Reading a minibinder interface on CymR

The surface in question is a mostly helical patch where hydrophobic side chains lie among charged and polar ones. It belongs to the HTH-type transcriptional regulator CymR from Verrucomicrobiota, and the binder is a helical protein of 75 residues.

Target sequence: MVLTRRSKYALRALIYLARVRGTGAVLIGEIAEKERIPKKFLEAILLELKNKGILESRRGKGGGYQLAESADKVMVGQIIRLMDGPIAPVRCVSPTAYAPCDDCPNEETCTIRVIMREIRAKICEVVDRTSLSDLVEREEQLRLAANRALSFDI

Starting binder: MTLEELKEFVEERADEDFEEFKEAALELIEEMDLEELEEFLDVLIEGAEEDPELADKLINLYFIVFEIKEERKNQ

In silico complex, binder last:
């Protein structure tokens, strides 16, 4: 399972908005420049996130976006599902978009289904327990580690 | 393509599922150049902003057309 460009850019934009929380609404152009997201693609993403209640916008055209809720209440898995749909490596393990395999001889004894259900469970455990706030924290830790490495080399 | 033409295209296919709608849109854009694709992408967002009932369909189509445009640009 590979994240789409849609999910990747959505998470990048949301992490940025979580990072600068408290500075007010942020203009689309700033997000696009800072996160290197094509502006039109970002517009579509932000519109969808607003329509789904993740973001709110302020003041007409040229206005900005901000998180509608606290960053610690927005989970990575929530965003992936909004952008890419159900998290399931095969449809026969999807609780919300179930479909059998085309040539399934016996789903009840399918060992592939058993393993894929376990893989799905582990993916969900990670993404449904990781908030935007957690990602901002991890980003800062990575930045500090990188800066220590650069200081040592110089 | 204009916003009104987009609305007619969508309305003509109101009973189609998204895969059928997508296939029709892919045929429509097959003859568009990169500039026309950019204009079409702009119209899709305008339509989605104007009509909340169509927003999900038009935004999903936007992402598909965007990927096609990027693929053509890199060829």
């Amino acid at each position: 399972m590979v994240l789409t460009r849609r999910s990747k850019y959505a998470l990048r934009a949301l992490i940025y908005l979580a990072r600068v929380r408290g500075t007010g609404a942020v203009l689309i152009g700033e997000i696009a420049e800072k996160e290197r997201i094509p502006k039109k693609f970002l517009e579509a993403i932000l519109l969808e996130l607003k329509n789904k209640g993740i973001l709110e916008s302020r003041r007409g055209k040229g206005g900005g976006y901000q998180l509608a809720e606290s960053a610690d209440k927005v989970m990575v898995g929530q965003i992936i599902r909004l952008m890419d749909g159900p998290i399931a490596p095969v449809r026969c393990v999807s609780p919300t978009a179930y479909a059998p395999c085309d040539d399934c001889p016996n789903e009840e004894t399918c060992t592939i289904r058993v393993i894929m259900r376990e893989i799905r469970a582990k993916i969900c455990e990670v993404v449904d327990r990781t908030s935007l706030s957690d990602l901002v924290e991890r980003e800062e830790q990575l930045r500090l580690a990188a800066n220590r490495a650069l200081s040592f080399d110089i | 393509m204009t916003l009104e033409e987009l609305k007619e295209f969508v309305e003509e296919r109101a009973d189609e599922d998204f895969e059928e709608f997508k296939e029709a849109a892919l045929e429509l854009i097959e003859e568009m150049d990169l500039e026309e694709l950019e204009e079409f992408l702009d119209v899709l967002i305008e339509g989605a902003e104007e009509d909340p009932e169509l927003a999900d369909k038009l935004i999903n189509l936007y992402f598909i057309v965007f990927e096609i445009k990027e693929e053509r640009k890199n060829q």

All structures and binding changes here come from computation, with nothing measured at the bench. Each variant is made from the best design so far, called the parent, and is compared with it. The first parent is the starting binder, which cannot be placed reliably on the target.

Would you estimate that F63R+E70R improves, impairs or maintains binding?

Prediction: It likely impairs it. Two arginines replace an aromatic ring and an acid on the binder's fourth helix. Neither design settles into a trustworthy position, so contacts cannot explain the decline. The starting binder remains the parent.

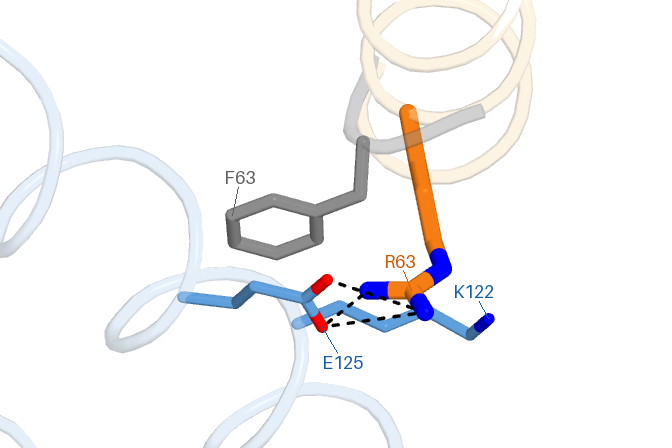
F63R near target Lys122 and Glu125, with the old binder laid onto the new pose, the old side chain in gray, the new in orange and target residues in blue. Each close-up shows one of several predicted models, with close polar atoms joined by dashes; a bond that most other predictions lack is treated as absent in the text.

Is it correct to say that the E38D+I59L variant outperforms the parent?

Prediction: Yes, it is expected to bind better, and a definite binding arrangement emerges. Asp38, on the binder's third helix, rests against target Lys40, while Leu59, on the fourth, meets target Ala44, Leu47 and Glu48. Leucine branches farther from the backbone than isoleucine and may suit both the helix and this patch better, though the pair does not reveal which substitution matters. Both are carried forward.

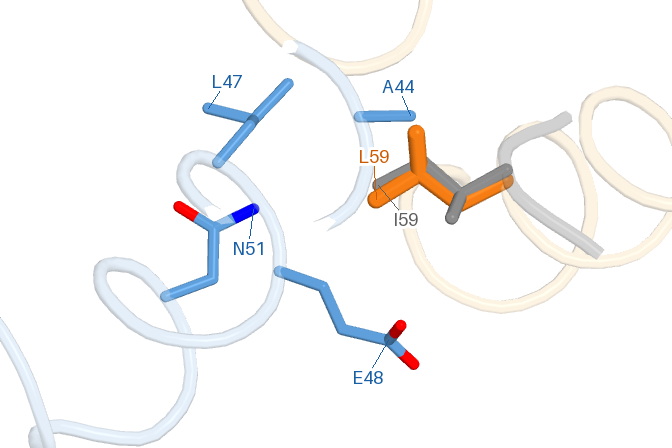
I59L beside target Ala44, Leu47, Glu48 and Asn51.

Does Y62M render the binder less effective?

Prediction: No, more effective. On the fourth helix, binder Tyr62 lies against target Lys40 and Ala44 and hydrogen bonds to the Lys40 backbone. Methionine gives up the bond but keeps both neighbours. Binder Leu41 also reaches target Lys40, while binder Ile45 leaves target Glu43 and Ala44. Perhaps the slimmer, flexible side chain lets the helices settle more comfortably. Met62 joins the parent.

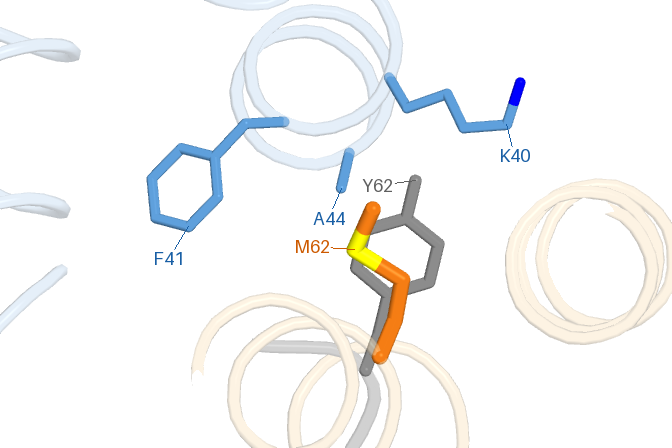
Y62M with target Lys40, Phe41 and Ala44.

Say we put E49D+L59F into the binder. Gain, loss or no real change in binding?

Prediction: Loss. Binder residue 49, on the third helix, still touches target Leu47 when shortened. Phe59 keeps target Leu47 and Glu48 but misses Ala44, and binder Met62 loses target Lys40. The ring may fit poorly where leucine sits, although the aspartate could share the blame. Neither is kept.

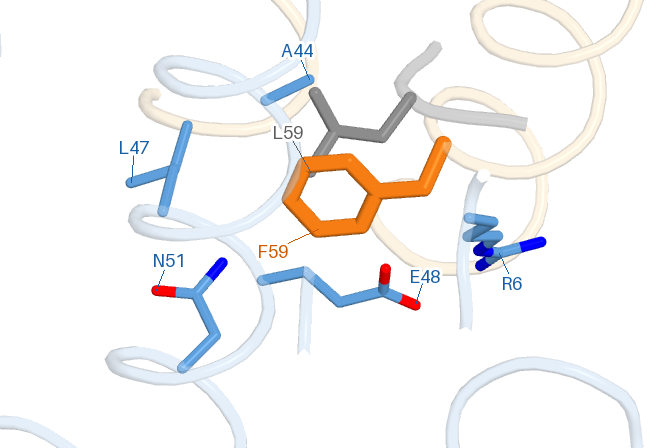
L59F among target Arg6, Ala44, Leu47, Glu48 and Asn51.

Is D38K+D42R likely to strengthen binding?

Prediction: No, it probably weakens it greatly. In the parent's third helix, Asp42 forms a salt bridge with target Lys40, and Asp38 grazes the same lysine. With both made positive, the binder has no dependable placement. A reasonable inference is that attraction to Lys40 has turned into repulsion. The aspartates stay.

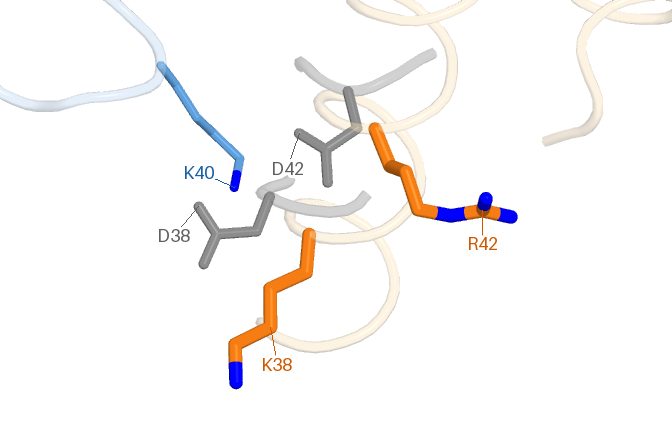
D38K+D42R near target Lys40, with the variant laid onto the parent's pose.

What is your estimate for L59V: is binding improved, impaired or maintained?

Prediction: Likely impaired, and severely. Like leucine, valine touches target Leu47 and Glu48, but it no longer reaches Ala44. Farther along the helix, binder Asn60 loses its hydrogen bond to target Arg6, Met62 its contact with target Lys40, and Glu67 its salt bridge to target Arg5. This lone substitution suggests that leucine's reach and shape help seat the whole helix. Leu59 stays.

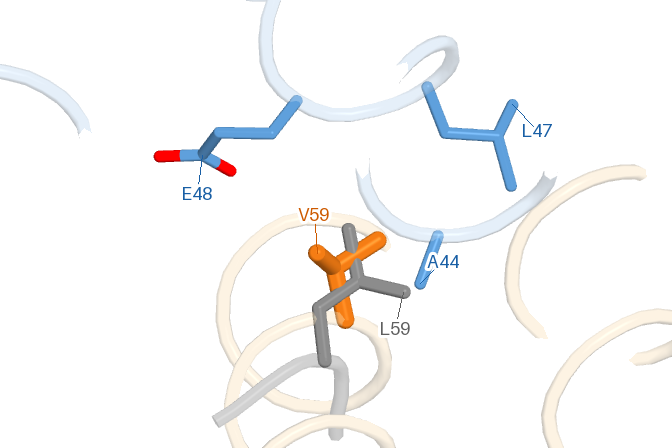
L59V facing target Ala44, Leu47 and Glu48.

Would it be fair to say that the F66N variant binds better than the parent?

Prediction: Yes, it outperforms the parent. Phe66, on the binder's fourth helix, leans on target Pro38 and Phe41. Asparagine lets go of Pro38, keeps Phe41, and hydrogen bonds to the backbone of target Lys40 and Phe41, so a small amide seems to satisfy polar groups that a ring cannot. Binder Ile45 gains target Glu43 and Leu47, and binder Phe63 gains target Glu48, although Asn60 parts from target Arg6 and Met62 from target Lys40. Asn66 is carried forward.

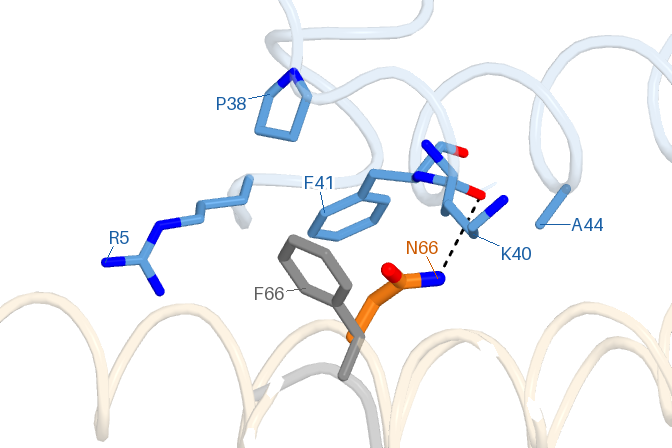
F66N with target Arg5, Pro38, Lys40, Phe41 and Ala44.

Does D38S+N66T make the binder less effective?

Prediction: Yes, far less effective, and its position on the target becomes uncertain. Serine removes a negative charge beside target Lys40, and threonine, though polar, may be too short to reproduce asparagine's bonds to the target backbone. Either or both could be responsible. The parent is unchanged.

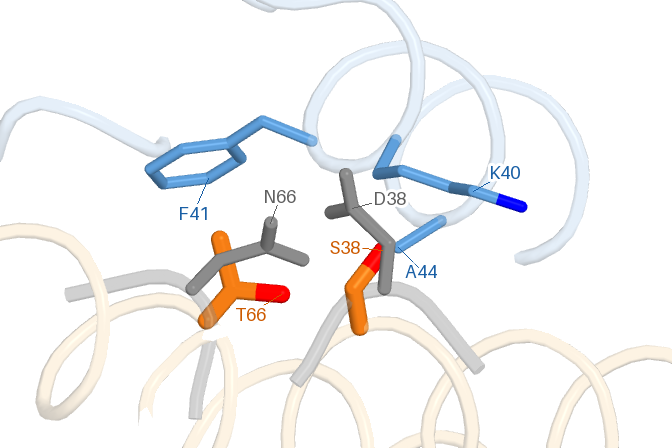
D38S+N66T near target Lys40, Phe41 and Ala44.

Suppose we introduce E49G+L59M. Does binding gain, lose or hold level?

Prediction: A large loss. In the parent, Glu49 touches target Leu47 and Leu59 spans target Ala44, Leu47 and Glu48, whereas the variant finds no convincing arrangement. Glycine may loosen the third helix, and methionine may lack the shape that leucine supplies, but the two effects cannot be separated. Both substitutions are dropped.

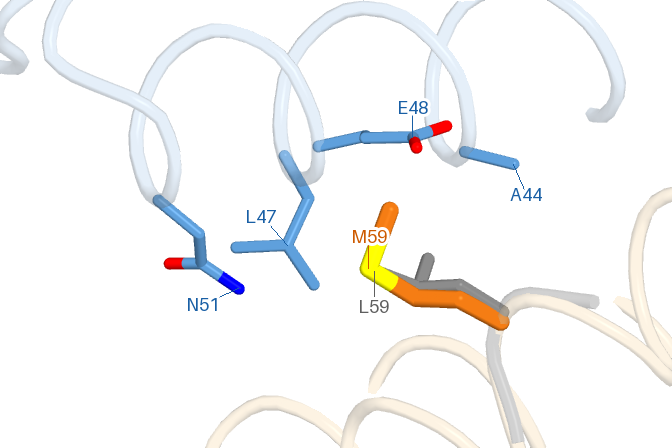
L59M by target Ala44, Leu47, Glu48 and Asn51, with the variant laid onto the parent's pose.

Is L34D likely to tighten binding?

Prediction: No, it probably weakens it sharply. Neither side chain at this third-helix position has lasting contact with the target, yet binder Asp38 slips off target Lys40 and binder Glu70 off target Pro38. The effect appears indirect: replacing a hydrophobic residue with a charge may disturb the binder's own fold. Leu34 stays.

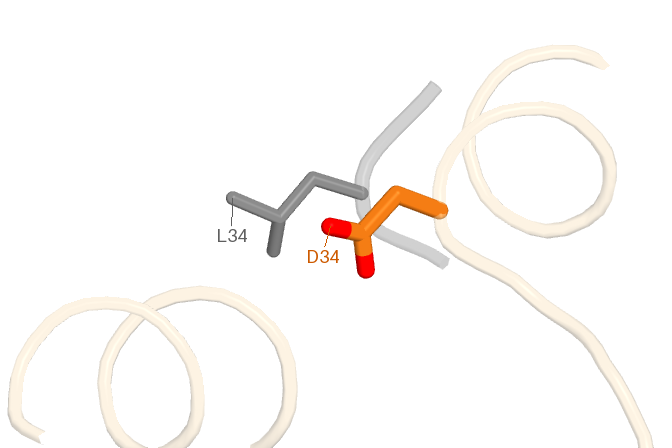
L34D, with no target residue close enough to be drawn.

Should we expect E46D+D56A to improve, impair or maintain binding?

Prediction: It likely impairs it badly. Asp56, on the binder's fourth helix, makes a salt bridge with target Lys52 that alanine cannot form, and the variant cannot be placed with confidence. Binder Glu46 has no consistent target partner, so the bridge is the more obvious suspect, though aspartate at 46 could also destabilize the third helix. The parent stands.

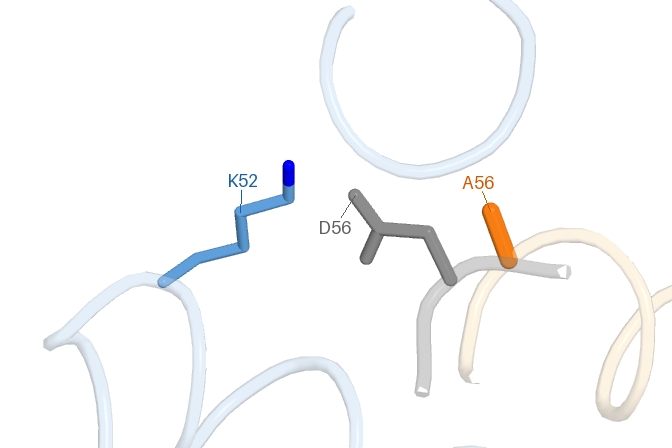
D56A opposite target Lys52.

Is it correct that the I45M+A55S variant outperforms the parent?

Prediction: Yes, it is expected to bind better. On the third helix, binder Met45 keeps isoleucine's contacts with target Glu43 and Leu47. On the fourth, Ala55 only brushes target Asn51, whereas serine's hydroxyl hydrogen bonds to it. Binder Glu49 eases away from target Leu47. The new bond is an appealing explanation, but methionine's fit may also contribute. Both enter the parent.

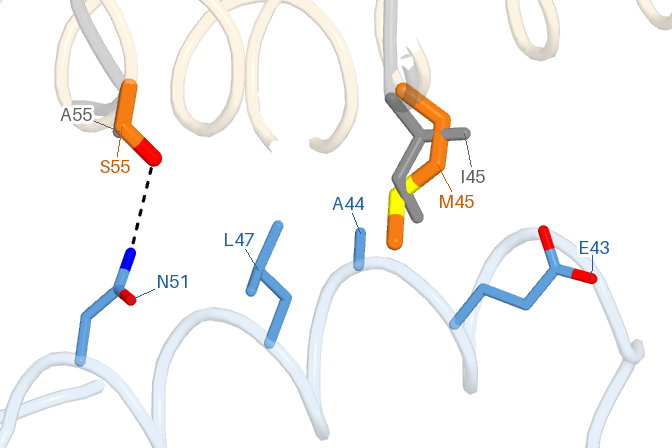
I45M+A55S with target Glu43, Ala44, Leu47 and Asn51.

Does E12K+N66F leave the binder less effective?

Prediction: Yes, less effective. Binder position 12, on the first helix, makes no regular target contact with either charge. Phe66 lies against target Lys40 and Phe41 but forfeits asparagine's hydrogen bonds to their backbone, which seems the likelier cause. Neither substitution is retained.

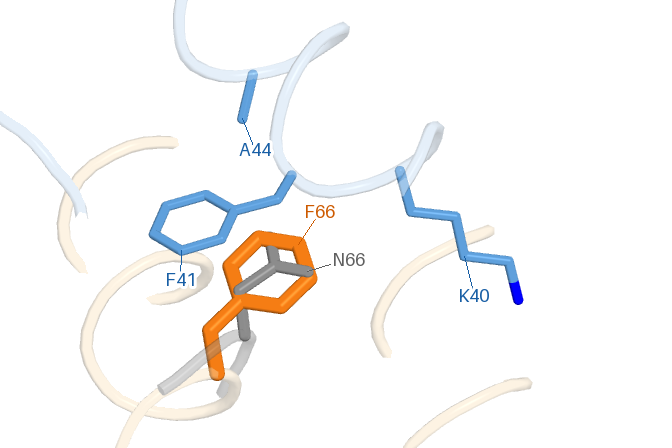
N66F beside target Lys40, Phe41 and Ala44.

Say we build in E49K+L58F. Gain, loss or no real change?

Prediction: A heavy loss. Binder residue 49 only skims target Leu47 before and after, and residue 58, on the fourth helix, has no persistent partner on the target. Binder Asp38 trades its packing against target Lys40 for a backbone hydrogen bond, but such small shifts do not explain the size of the decline. The parent is kept.

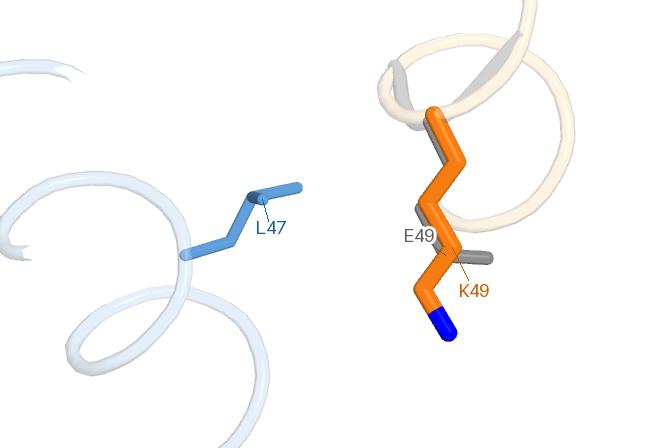
E49K near target Leu47.

Is D38E+N66F likely to strengthen binding?

Prediction: No, it probably weakens it a great deal. Where binder Asp38 simply rests on target Lys40, glutamate makes a salt bridge and a backbone hydrogen bond. Phe66, however, touches target Pro38 and Phe41 without asparagine's hydrogen bonds, and binder Glu70 loses both of those target residues. An added salt bridge is thus no guarantee of a better design, and the parent stays.

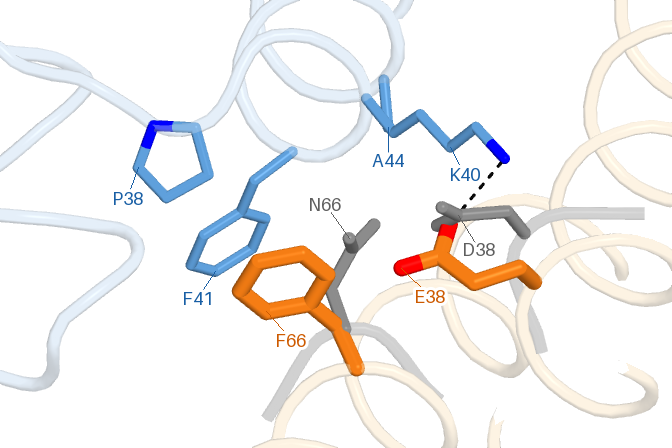
D38E+N66F with target Pro38, Lys40, Phe41 and Ala44.

How would you judge N66F alone: does it improve, impair or maintain binding?

Prediction: It likely impairs it. The ring contacts target Lys40 and Phe41 without bonding to their backbone, and binder Leu41 leaves Lys40. New polar links from binder Asp38 to that lysine, and a contact from Met45 to target Ala44, apparently do not compensate, so Asn66 stays. The decline is milder than with D38E+N66F, suggesting that aspartate suits position 38 better than glutamate, at least alongside Phe66.

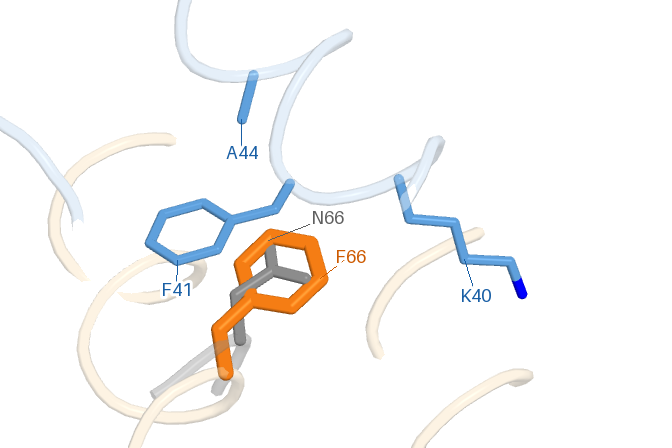
N66F against target Lys40, Phe41 and Ala44.

Can we say that the F63M+N66L variant outperforms the parent?

Prediction: No, it underperforms. Binder Met63 reaches the same target residues as phenylalanine: Arg6, Phe41, Ala44, Ile45 and Glu48. Leu66 is close to asparagine in size and touches target Lys40 and Phe41, but its side chain cannot hydrogen bond, and binder Glu70 loses target Pro38. This fits a preference for the amide at 66, though losing the ring at 63 may also cost something. Neither is kept.

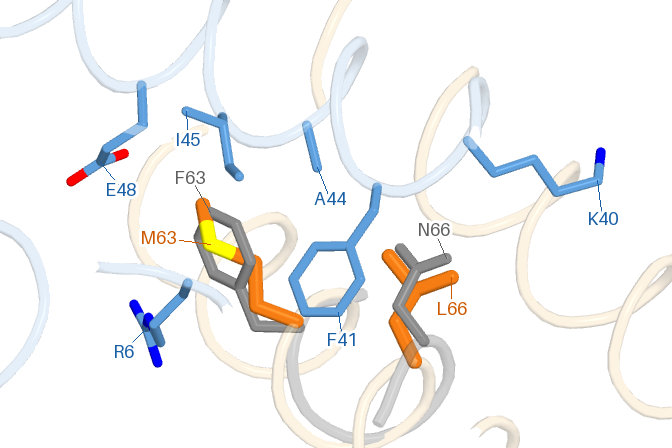
F63M+N66L among target Arg6, Lys40, Phe41, Ala44, Ile45 and Glu48.

The best design overall carries E38D+I45M+A55S+I59L+Y62M+F66N. It is predicted to bind far better than the starting binder, through a confidently modelled interface.

Final binder: MTLEELKEFVEERADEDFEEFKEAALELIEEMDLEELDEFLDVLMEGAEEDPELSDKLLNLMFIVNEIKEERKNQ

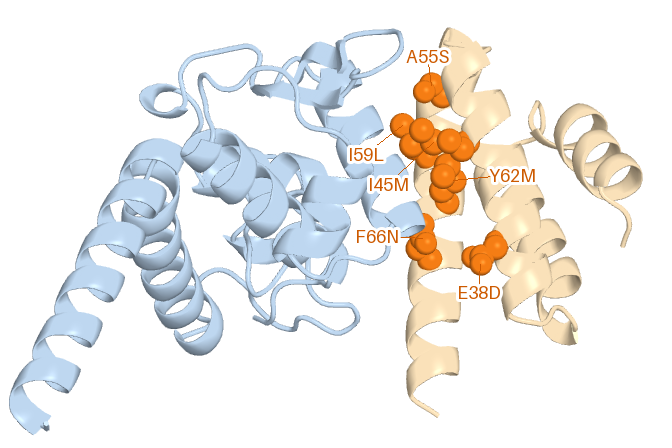
The whole final complex, with the target in pale blue, the binder in pale orange and the side chains that differ from the start as orange spheres.

What, then, does this target want? The predictions favor two binder helices with a hydrophobic centre over target Phe41, Ala44 and Leu47. Leucine suits binder position 59, methionine is preferred to tyrosine at 62, Phe63 spans a broad patch, and Met45 covers target Glu43 and Leu47.

Around that centre they favor well-placed polar groups on the binder: Asn66 for the backbone of target Lys40 and Phe41 and, on the evidence of paired substitutions, Ser55 for target Asn51, Asp38 and Asp42 beside target Lys40, and Asp56 for target Lys52. Binder Glu67 pairs with target Arg5, and Glu70 lies against target Arg5, Pro38 and Phe41.

The predictions argue most directly against valine at binder position 59, phenylalanine at 66 and aspartate at 34, even though the last lies outside the interface. They also discourage placing positive charges opposite target Lys40 and, less certainly, removing the acid that faces target Lys52.